How can a nanobody grip a surface that mixes charged and greasy groups? This site, on a glutaredoxin family protein from an Actinomycetales bacterium, spans a helix and a neighboring strand. Its carboxylates and backbone need polar partners if buried, while its hydrophobic side chains need a close fit.

Target: MVDESATQDAAAGEDVRIVLYTREDCHLCDVAFAIVEQVSLETGDEFIAVDIDYYPELRERFSDDVPVLAVDGRLVARWRFTAEMLRAALGRE

Starting nanobody: QVQLVESGGGSVQAGGSLRLSCAASGYTSSIQRIAWFRQAPGKGDERVAVISVRTGLTNYADSVKGRFTISQDNAKNTVYLQMNSLKPEDTALYYCASRELYPTDGRYTNWGQGTQVTVSS

Computed backbone of the complex, before any changes:
Amino acid sequence: MVDESATQDAAAGEDVRIVLYTREDCHLCDVAFAIVEQVSLETGDEFIAVDIDYYPELRERFSDDVPVLAVDGRLVARWRFTAEMLRAALGRE
Amino acid sequence: QVQLVESGGGSVQAGGSLRLSCAASGYTSSIQRIAWFRQAPGKGDERVAVISVRTGLTNYADSVKGRFTISQDNAKNTVYLQMNSLKPEDTALYYCASRELYPTDGRYTNWGQGTQVTVSS
Repeated sequence: MVDESATQDAAAGEDVRIVLYTREDCHLCDVAFAIVEQVSLETGDEFIAVDIDYYPELRERFSDDVPVLAVDGRLVARWRFTAEMLRAALGRE
Repeated sequence: QVQLVESGGGSVQAGGSLRLSCAASGYTSSIQRIAWFRQAPGKGDERVAVISVRTGLTNYADSVKGRFTISQDNAKNTVYLQMNSLKPEDTALYYCASRELYPTDGRYTNWGQGTQVTVSS
């Protein structure tokens, strides 16, 4: 048996399609979180939020850009976006 | 680690009401959502209600919409399920589960033991 961190059926892209990169004390991040939660609850698509300040490489990459929205591993928006933009990125128009 | 304890189950006549409580303890600041699930005899698990702890947004299964209300009291780290106009088909083991912001898979990782609701005609 191989100890795997993921299987084909549990691939992160299929189970968790949405990643929101955020930080604490960020008003735009709070607004983005509410948009992503709303869409996620409506469509059933899963998301995670990632606090970039716990990861030095993410902090260096995204500090001027948070909130950053990624769908299916692709960066689709930063700072401000709408529920409609997220639905379109998910293919849920 | 988050621990969840349900209470408030019991027996009630059809048309009646019950309020369930889901008390959370431990590292509760990491909780994204709390949901109520139910398991009736001969049926699979059904997520009947969910609340986003940070935003207050909610969602309901069609089978309970308009009759059940999920709410929270963040000062008490407790989520409630108000169940009105109960029907015999609402009879089930009800349990709550929490989902955290920062696991990578988005799954519900903490589960309560459940509280029985029995609705008699």

All structures and binding outcomes here come from computation, with nothing measured in an assay. Every swap is made in the binder, numbered sequentially rather than by an antibody scheme, and the starting nanobody is the first running best.

In CDR3, Leu101 packs against the target's Phe33, and Tyr102 against its Ala49, Val50 and Asp51. Does Leu101Asn + Tyr102Ser undermine what the running best does well?

Prediction: Yes, badly. The model finds no reliable placement for this design. Two small polar residues probably cannot replace the lost hydrophobic surface, though the blame cannot be divided between them.

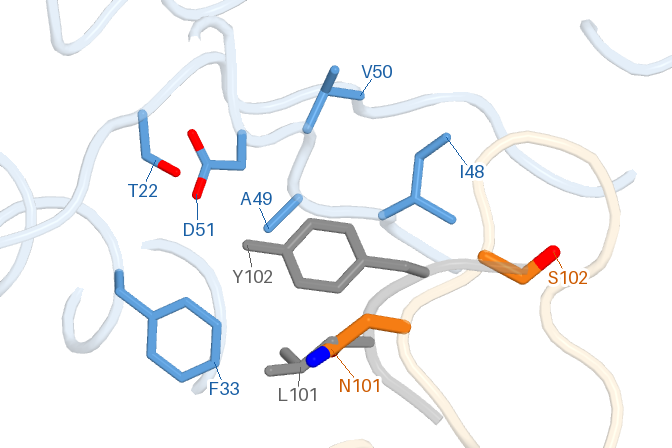
Leu101Asn + Tyr102Ser is overlaid on the earlier pose near the target's Phe33, Ala49, Val50 and Asp51, with old side chains gray, new ones orange and target residues blue. Dashes in these pictures mark polar contacts in a single prediction; a bond that most other predictions lack is treated as absent in the text.

Gln32 in CDR1 hydrogen-bonds to the target's Glu37. Does Gln32Phe improve predicted binding?

Prediction: No, it is much worse, with no dependable pose. Phenylalanine cannot donate that hydrogen bond, and its rigid ring may crowd the carboxylate.

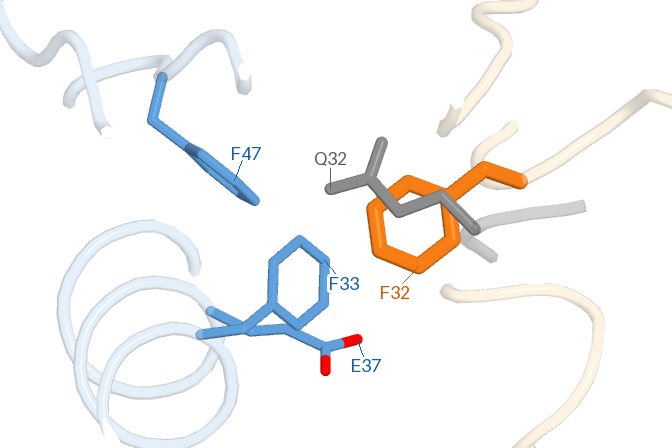
Gln32Phe is shown with the target's Phe33, Glu37 and Phe47.

Leu57 in CDR2 rests on the target's Glu37 and Gln38, while Thr104 in CDR3 grazes its Ile48. Is Leu57Asn + Thr104Val a gain, a loss or a wash?

Prediction: A large loss, leaving the binding mode uncertain. Even polar target residues have methylene groups that leucine can cover, and asparagine may do this poorly. The second swap could also contribute.

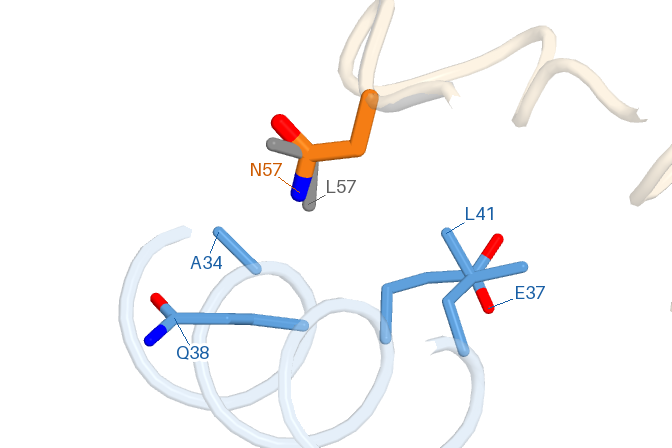
Leu57Asn is overlaid on the earlier pose beside the target's Glu37, Gln38 and Leu41.

Near that same Leu57, the binder's Asn59 lightly touches the target's Leu41. Does Leu57Arg + Asn59Leu give better predicted affinity than the running best?

Prediction: No, far poorer, and no convincing complex forms. Both designs that replace Leu57 fare badly, which suggests that its nonpolar packing matters, but each includes another swap.

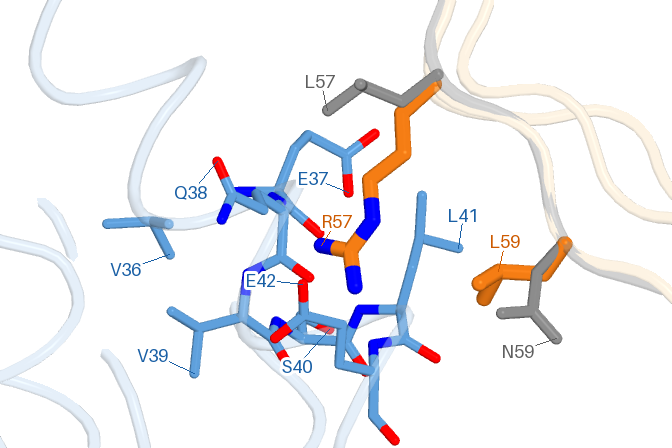
Leu57Arg + Asn59Leu is overlaid on the earlier pose along the target's Glu37, Gln38 and Leu41.

Arg33 in CDR1 forms a salt bridge with the target's Glu37, hydrogen-bonds to its Ser40 and packs on its Leu41. Pro103 in CDR3 has no lasting contact. Does Arg33Tyr + Pro103Leu weaken the modelled interface?

Prediction: Yes, severely, and the binder cannot be placed with confidence. Tyrosine lacks the charge to pair with the glutamate, a likely cause, although removing proline may also loosen CDR3.

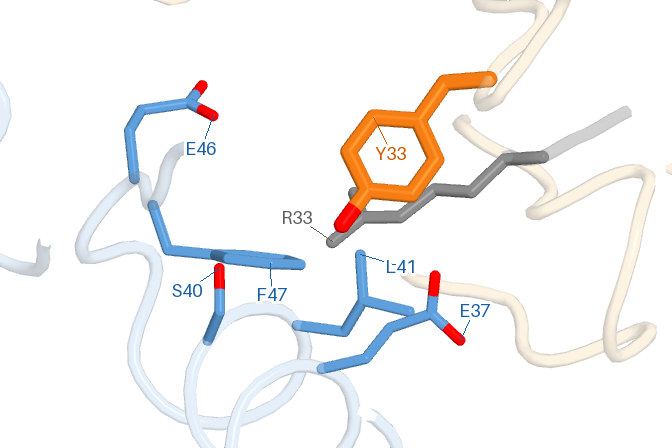
Arg33Tyr is shown with the target's Glu37, Ser40, Leu41 and Glu46.

Tyr102 lies on the target's Ala49, Val50 and Asp51, and the binder's Asp105 brushes the target's Val16. Is Tyr102Phe + Asp105Asn expected to bind better?

Prediction: No, about the same, so neither swap is kept. Phe102 still covers Ala49 and Val50 but leaves Asp51, and Asn105 skims Val16 and Ile48. The binder's Arg99 loses its hydrogen bond to the target's Phe47 backbone. The tyrosine hydroxyl and aspartate charge both appear dispensable.

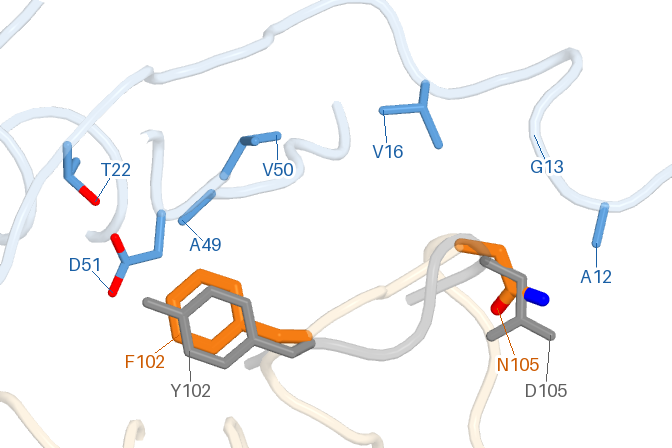
Tyr102Phe + Asp105Asn is shown with the target's Val16, Ala49, Val50 and Asp51.

Thr104 and Asp105 make only glancing contact with the target's Ile48 and Val16, respectively. Thr104Pro + Asp105Thr: gain, loss or wash?

Prediction: A large gain, and this becomes the running best. Pro104 packs on Ile48 and Thr105 grazes Val16 and Ile48, while the binder's Tyr102 comes off the target's Ala49 and Val50. Proline may both stiffen the loop and supply a nonpolar face. Removing the negative charge alone seems insufficient, given the design with Asn105, but neither swap is tested separately.

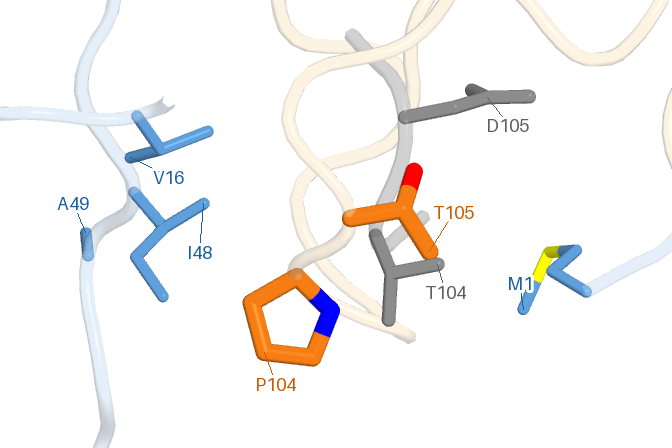
Thr104Pro + Asp105Thr is shown with the target's Val16, Ile48 and Ala49.

The binder's Thr105 and Gly106 both skim the target's Val16 and Ile48, and the glycine also brushes its Phe47. Does Thr105Ser + Gly106Arg raise computed affinity?

Prediction: No, it lowers it. Ser105 has no stable contact, while Arg106 packs on the target's Asp15 and Val16 and forms a salt bridge with Asp15. An exposed ion pair may be worth too little to offset the lost threonine methyl or the added bulk.

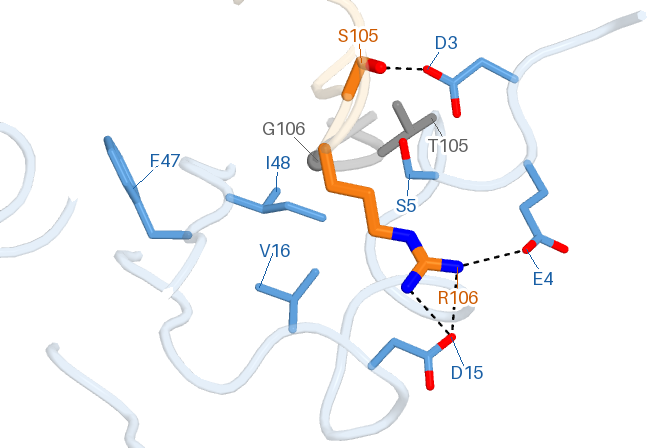
Thr105Ser + Gly106Arg is shown with the target's Asp15, Val16, Phe47 and Ile48.

Ser52 in CDR2 packs against the target's Glu37 and hydrogen-bonds to it, whereas Thr109 in CDR3 makes no regular contact. Does Ser52Asn + Thr109Ser undercut the running best?

Prediction: Yes, sharply, and no trustworthy pose emerges. Asparagine can donate a hydrogen bond too, but may be too long for the space serine occupies. An indirect effect of Thr109Ser remains possible.

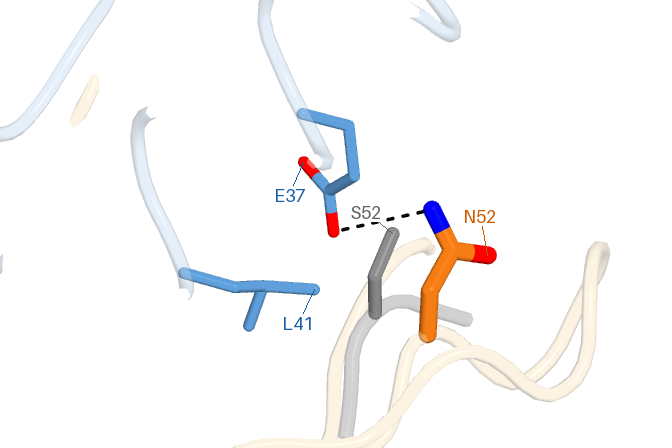
Ser52Asn is shown with the target's Glu37 and Leu41.

Pro103 still has no consistent partner, and the binder's Arg107 only brushes the target's Ala10 and Gly13. Does Pro103Trp + Arg107Thr strengthen modelled binding?

Prediction: No, binding is far worse. The pose shifts, with Trp103 packing on the target's Ala12, Ile48, Val50 and Tyr55. The backbones of binder residues 101 and 103 both hydrogen-bond to the target's Ala49 backbone. However, Thr107 holds no contact, the binder's Thr55 leaves the target's Ala34, and Pro104 leaves Ile48. The new contacts may come at the expense of a better overall fit.

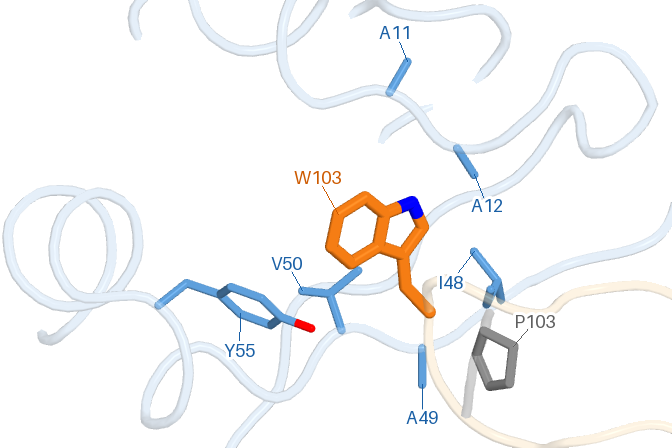
Pro103Trp is shown with the target's Ile48, Ala49, Val50 and Tyr55, with the old binder overlaid on the new pose.

Ser52 holds its hydroxyl against the target's Glu37. Is Ser52Arg alone a gain, a loss or a wash?

Prediction: A heavy loss, without a credible docked structure. The charges are complementary, but there is probably no room for arginine. Together with the asparagine design, this points to a size limit.

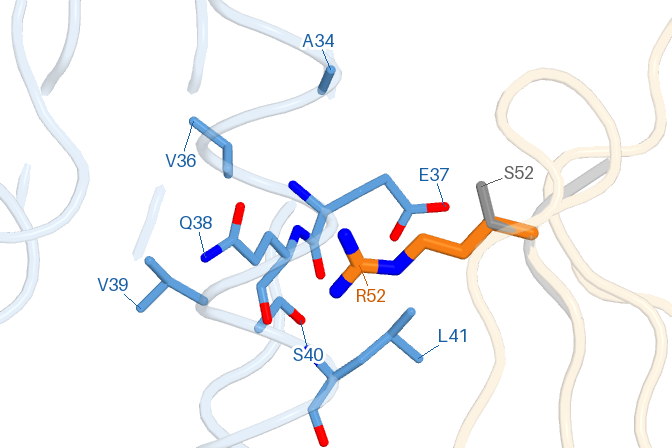
Ser52Arg is overlaid on the earlier pose beside the target's Glu37, Ser40 and Leu41.

In the running best, Asn59 packs on the target's Leu41 and hydrogen-bonds to its backbone, while Arg107 grazes the target's Ala10 and Gly13. Does Asn59Phe + Arg107Asp offer higher predicted affinity?

Prediction: No, much lower. Phe59 keeps the packing but loses the hydrogen bond, Asp107 has no steady partner, and the binder's Arg33 adds packing on the target's Glu37. The missing bond could be responsible, as could placing a negative charge near an acidic target.

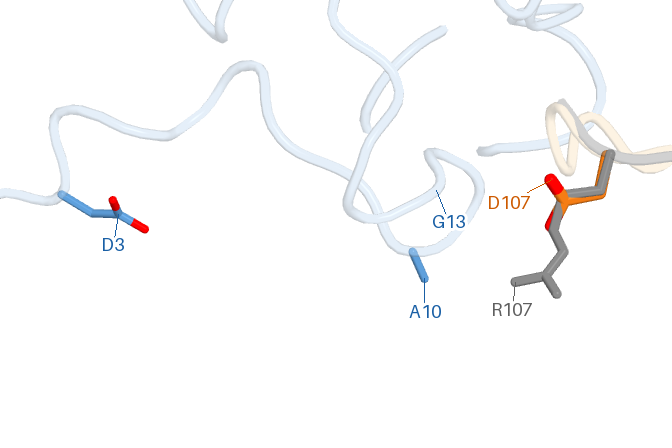
Arg107Asp is shown with the target's Asp3, Ala10 and Gly13.

Leu101 sits against the ring of the target's Phe33. Does Leu101Val undermine the running best?

Prediction: Yes, by a wide margin. Val101 loses Phe33 and merely grazes the target's Ala49. Valine is hydrophobic but a carbon shorter, so reach seems to matter here.

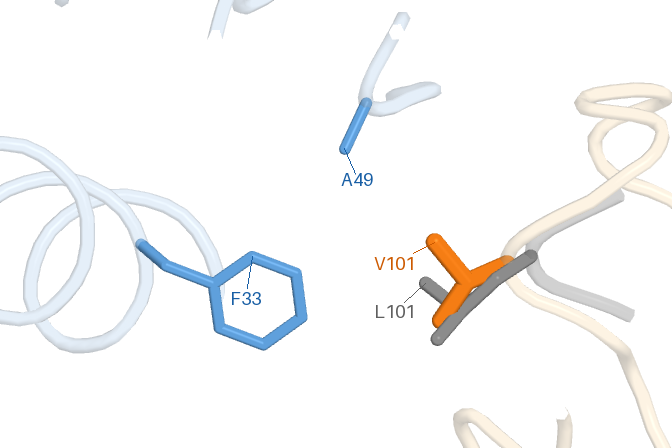
Leu101Val is shown with the target's Phe33 and Ala49.

Arg99 in CDR3 forms a salt bridge with the target's Glu46 and a hydrogen bond to its Phe47 backbone. Does Arg99Ser help the binder bind in the model?

Prediction: No, it does much worse, and its position becomes unclear. Serine has neither the charge nor the length for those interactions, which suggests that this arginine is an anchor.

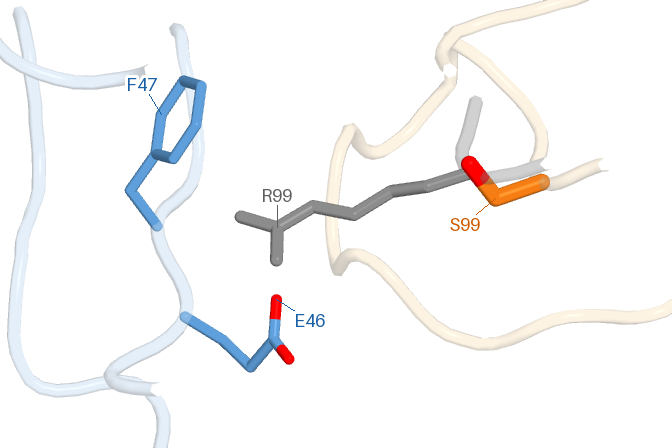
Arg99Ser is shown with the target's Glu46 and Phe47.

Gly106 lies lightly against the target's Val16, Phe47 and Ile48. Gly106Ala: gain, loss or wash?

Prediction: A gain, carried forward as the running best. Ala106 packs on the target's Glu46. The binder's Pro104 also reaches the target's Val50, and Arg107 forms a salt bridge with its Glu14. A methyl group may fill a small gap and steady the loop, whereas the earlier arginine extends toward a different patch.

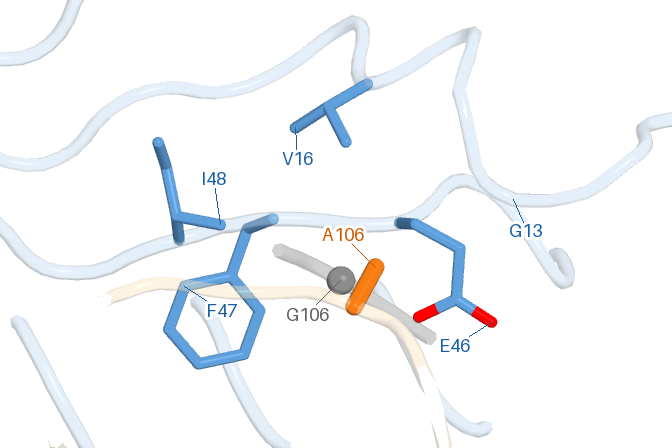
Gly106Ala is shown with the target's Val16, Glu46, Phe47 and Ile48.

Leu101 packs on the target's Phe33, while Tyr102 by now only skims its Asp51. Does Leu101Phe + Tyr102Arg have better expected affinity than the running best?

Prediction: Yes, better, and both swaps are kept. Phe101 stays on Phe33, and Arg102 packs on and hydrogen-bonds to the target's Tyr54. The binder gives up the hydrogen bond from Gln32 to Glu37 and the salt bridge from Arg107 to Glu14. Ring-to-ring packing and the new tyrosine contact plausibly outweigh those losses, though their shares are unknown.

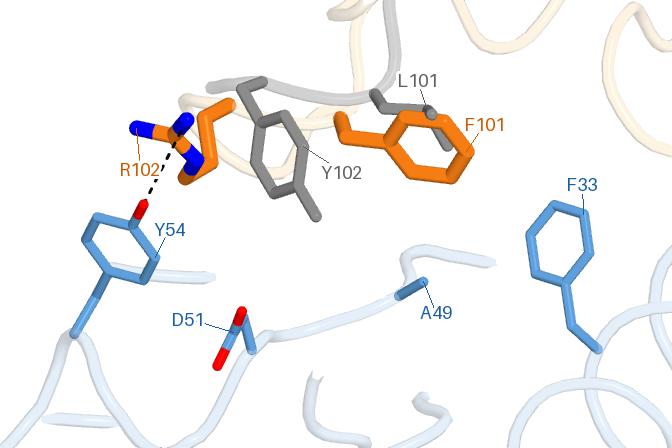
Leu101Phe + Tyr102Arg is shown with the target's Phe33, Asp51 and Tyr54.

This design is the best overall, carrying Leu101Phe + Tyr102Arg + Thr104Pro + Asp105Thr + Gly106Ala, all in CDR3. It is predicted to bind far better than the start, with a confidently modelled interface.

Final nanobody: QVQLVESGGGSVQAGGSLRLSCAASGYTSSIQRIAWFRQAPGKGDERVAVISVRTGLTNYADSVKGRFTISQDNAKNTVYLQMNSLKPEDTALYYCASREFRPPTARYTNWGQGTQVTVSS

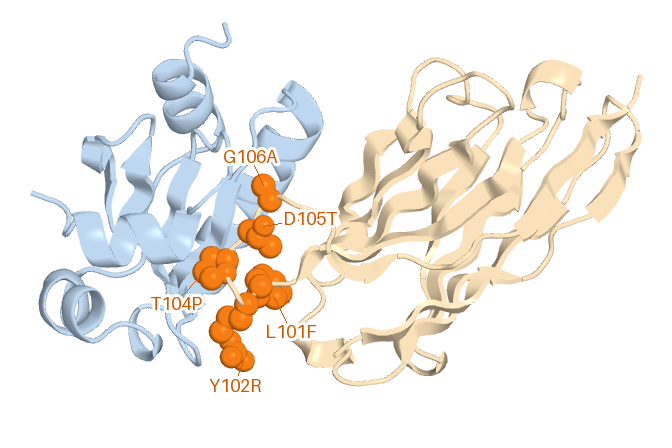
The final complex is shown with the target pale blue, the binder pale orange and the side chains that differ from the start as orange spheres.

What does this target want? The predictions favor arginines at binder positions 33 and 99, which between them engage the target's Glu37, Glu46, Ser40 and Phe47 backbone. Along the helix, they favor keeping a small hydroxyl at 52 for Glu37, leucine at 57 for Glu37 and Gln38, and asparagine at 59 for the Leu41 backbone, although the evidence for the last two comes from paired swaps. The target's Phe33 suits a hydrophobe with enough reach at 101, leucine or phenylalanine, and is also covered by the binder's Gln32, Arg54 and Thr55.

Toward the strand, the predictions favor compact residues in CDR3: proline at 104 on the target's Ile48 and Val50, accompanied by threonine at 105, and alanine at 106 on its Glu46. Position 102 can use arginine to reach the target's Tyr54. They disfavor enlarging Ser52, shortening the side chains at 99 or 101, and putting phenylalanine at 32. Less certainly, they argue against replacing Pro103 or Arg107, or adding bulk at 106 even when it brings a new salt bridge.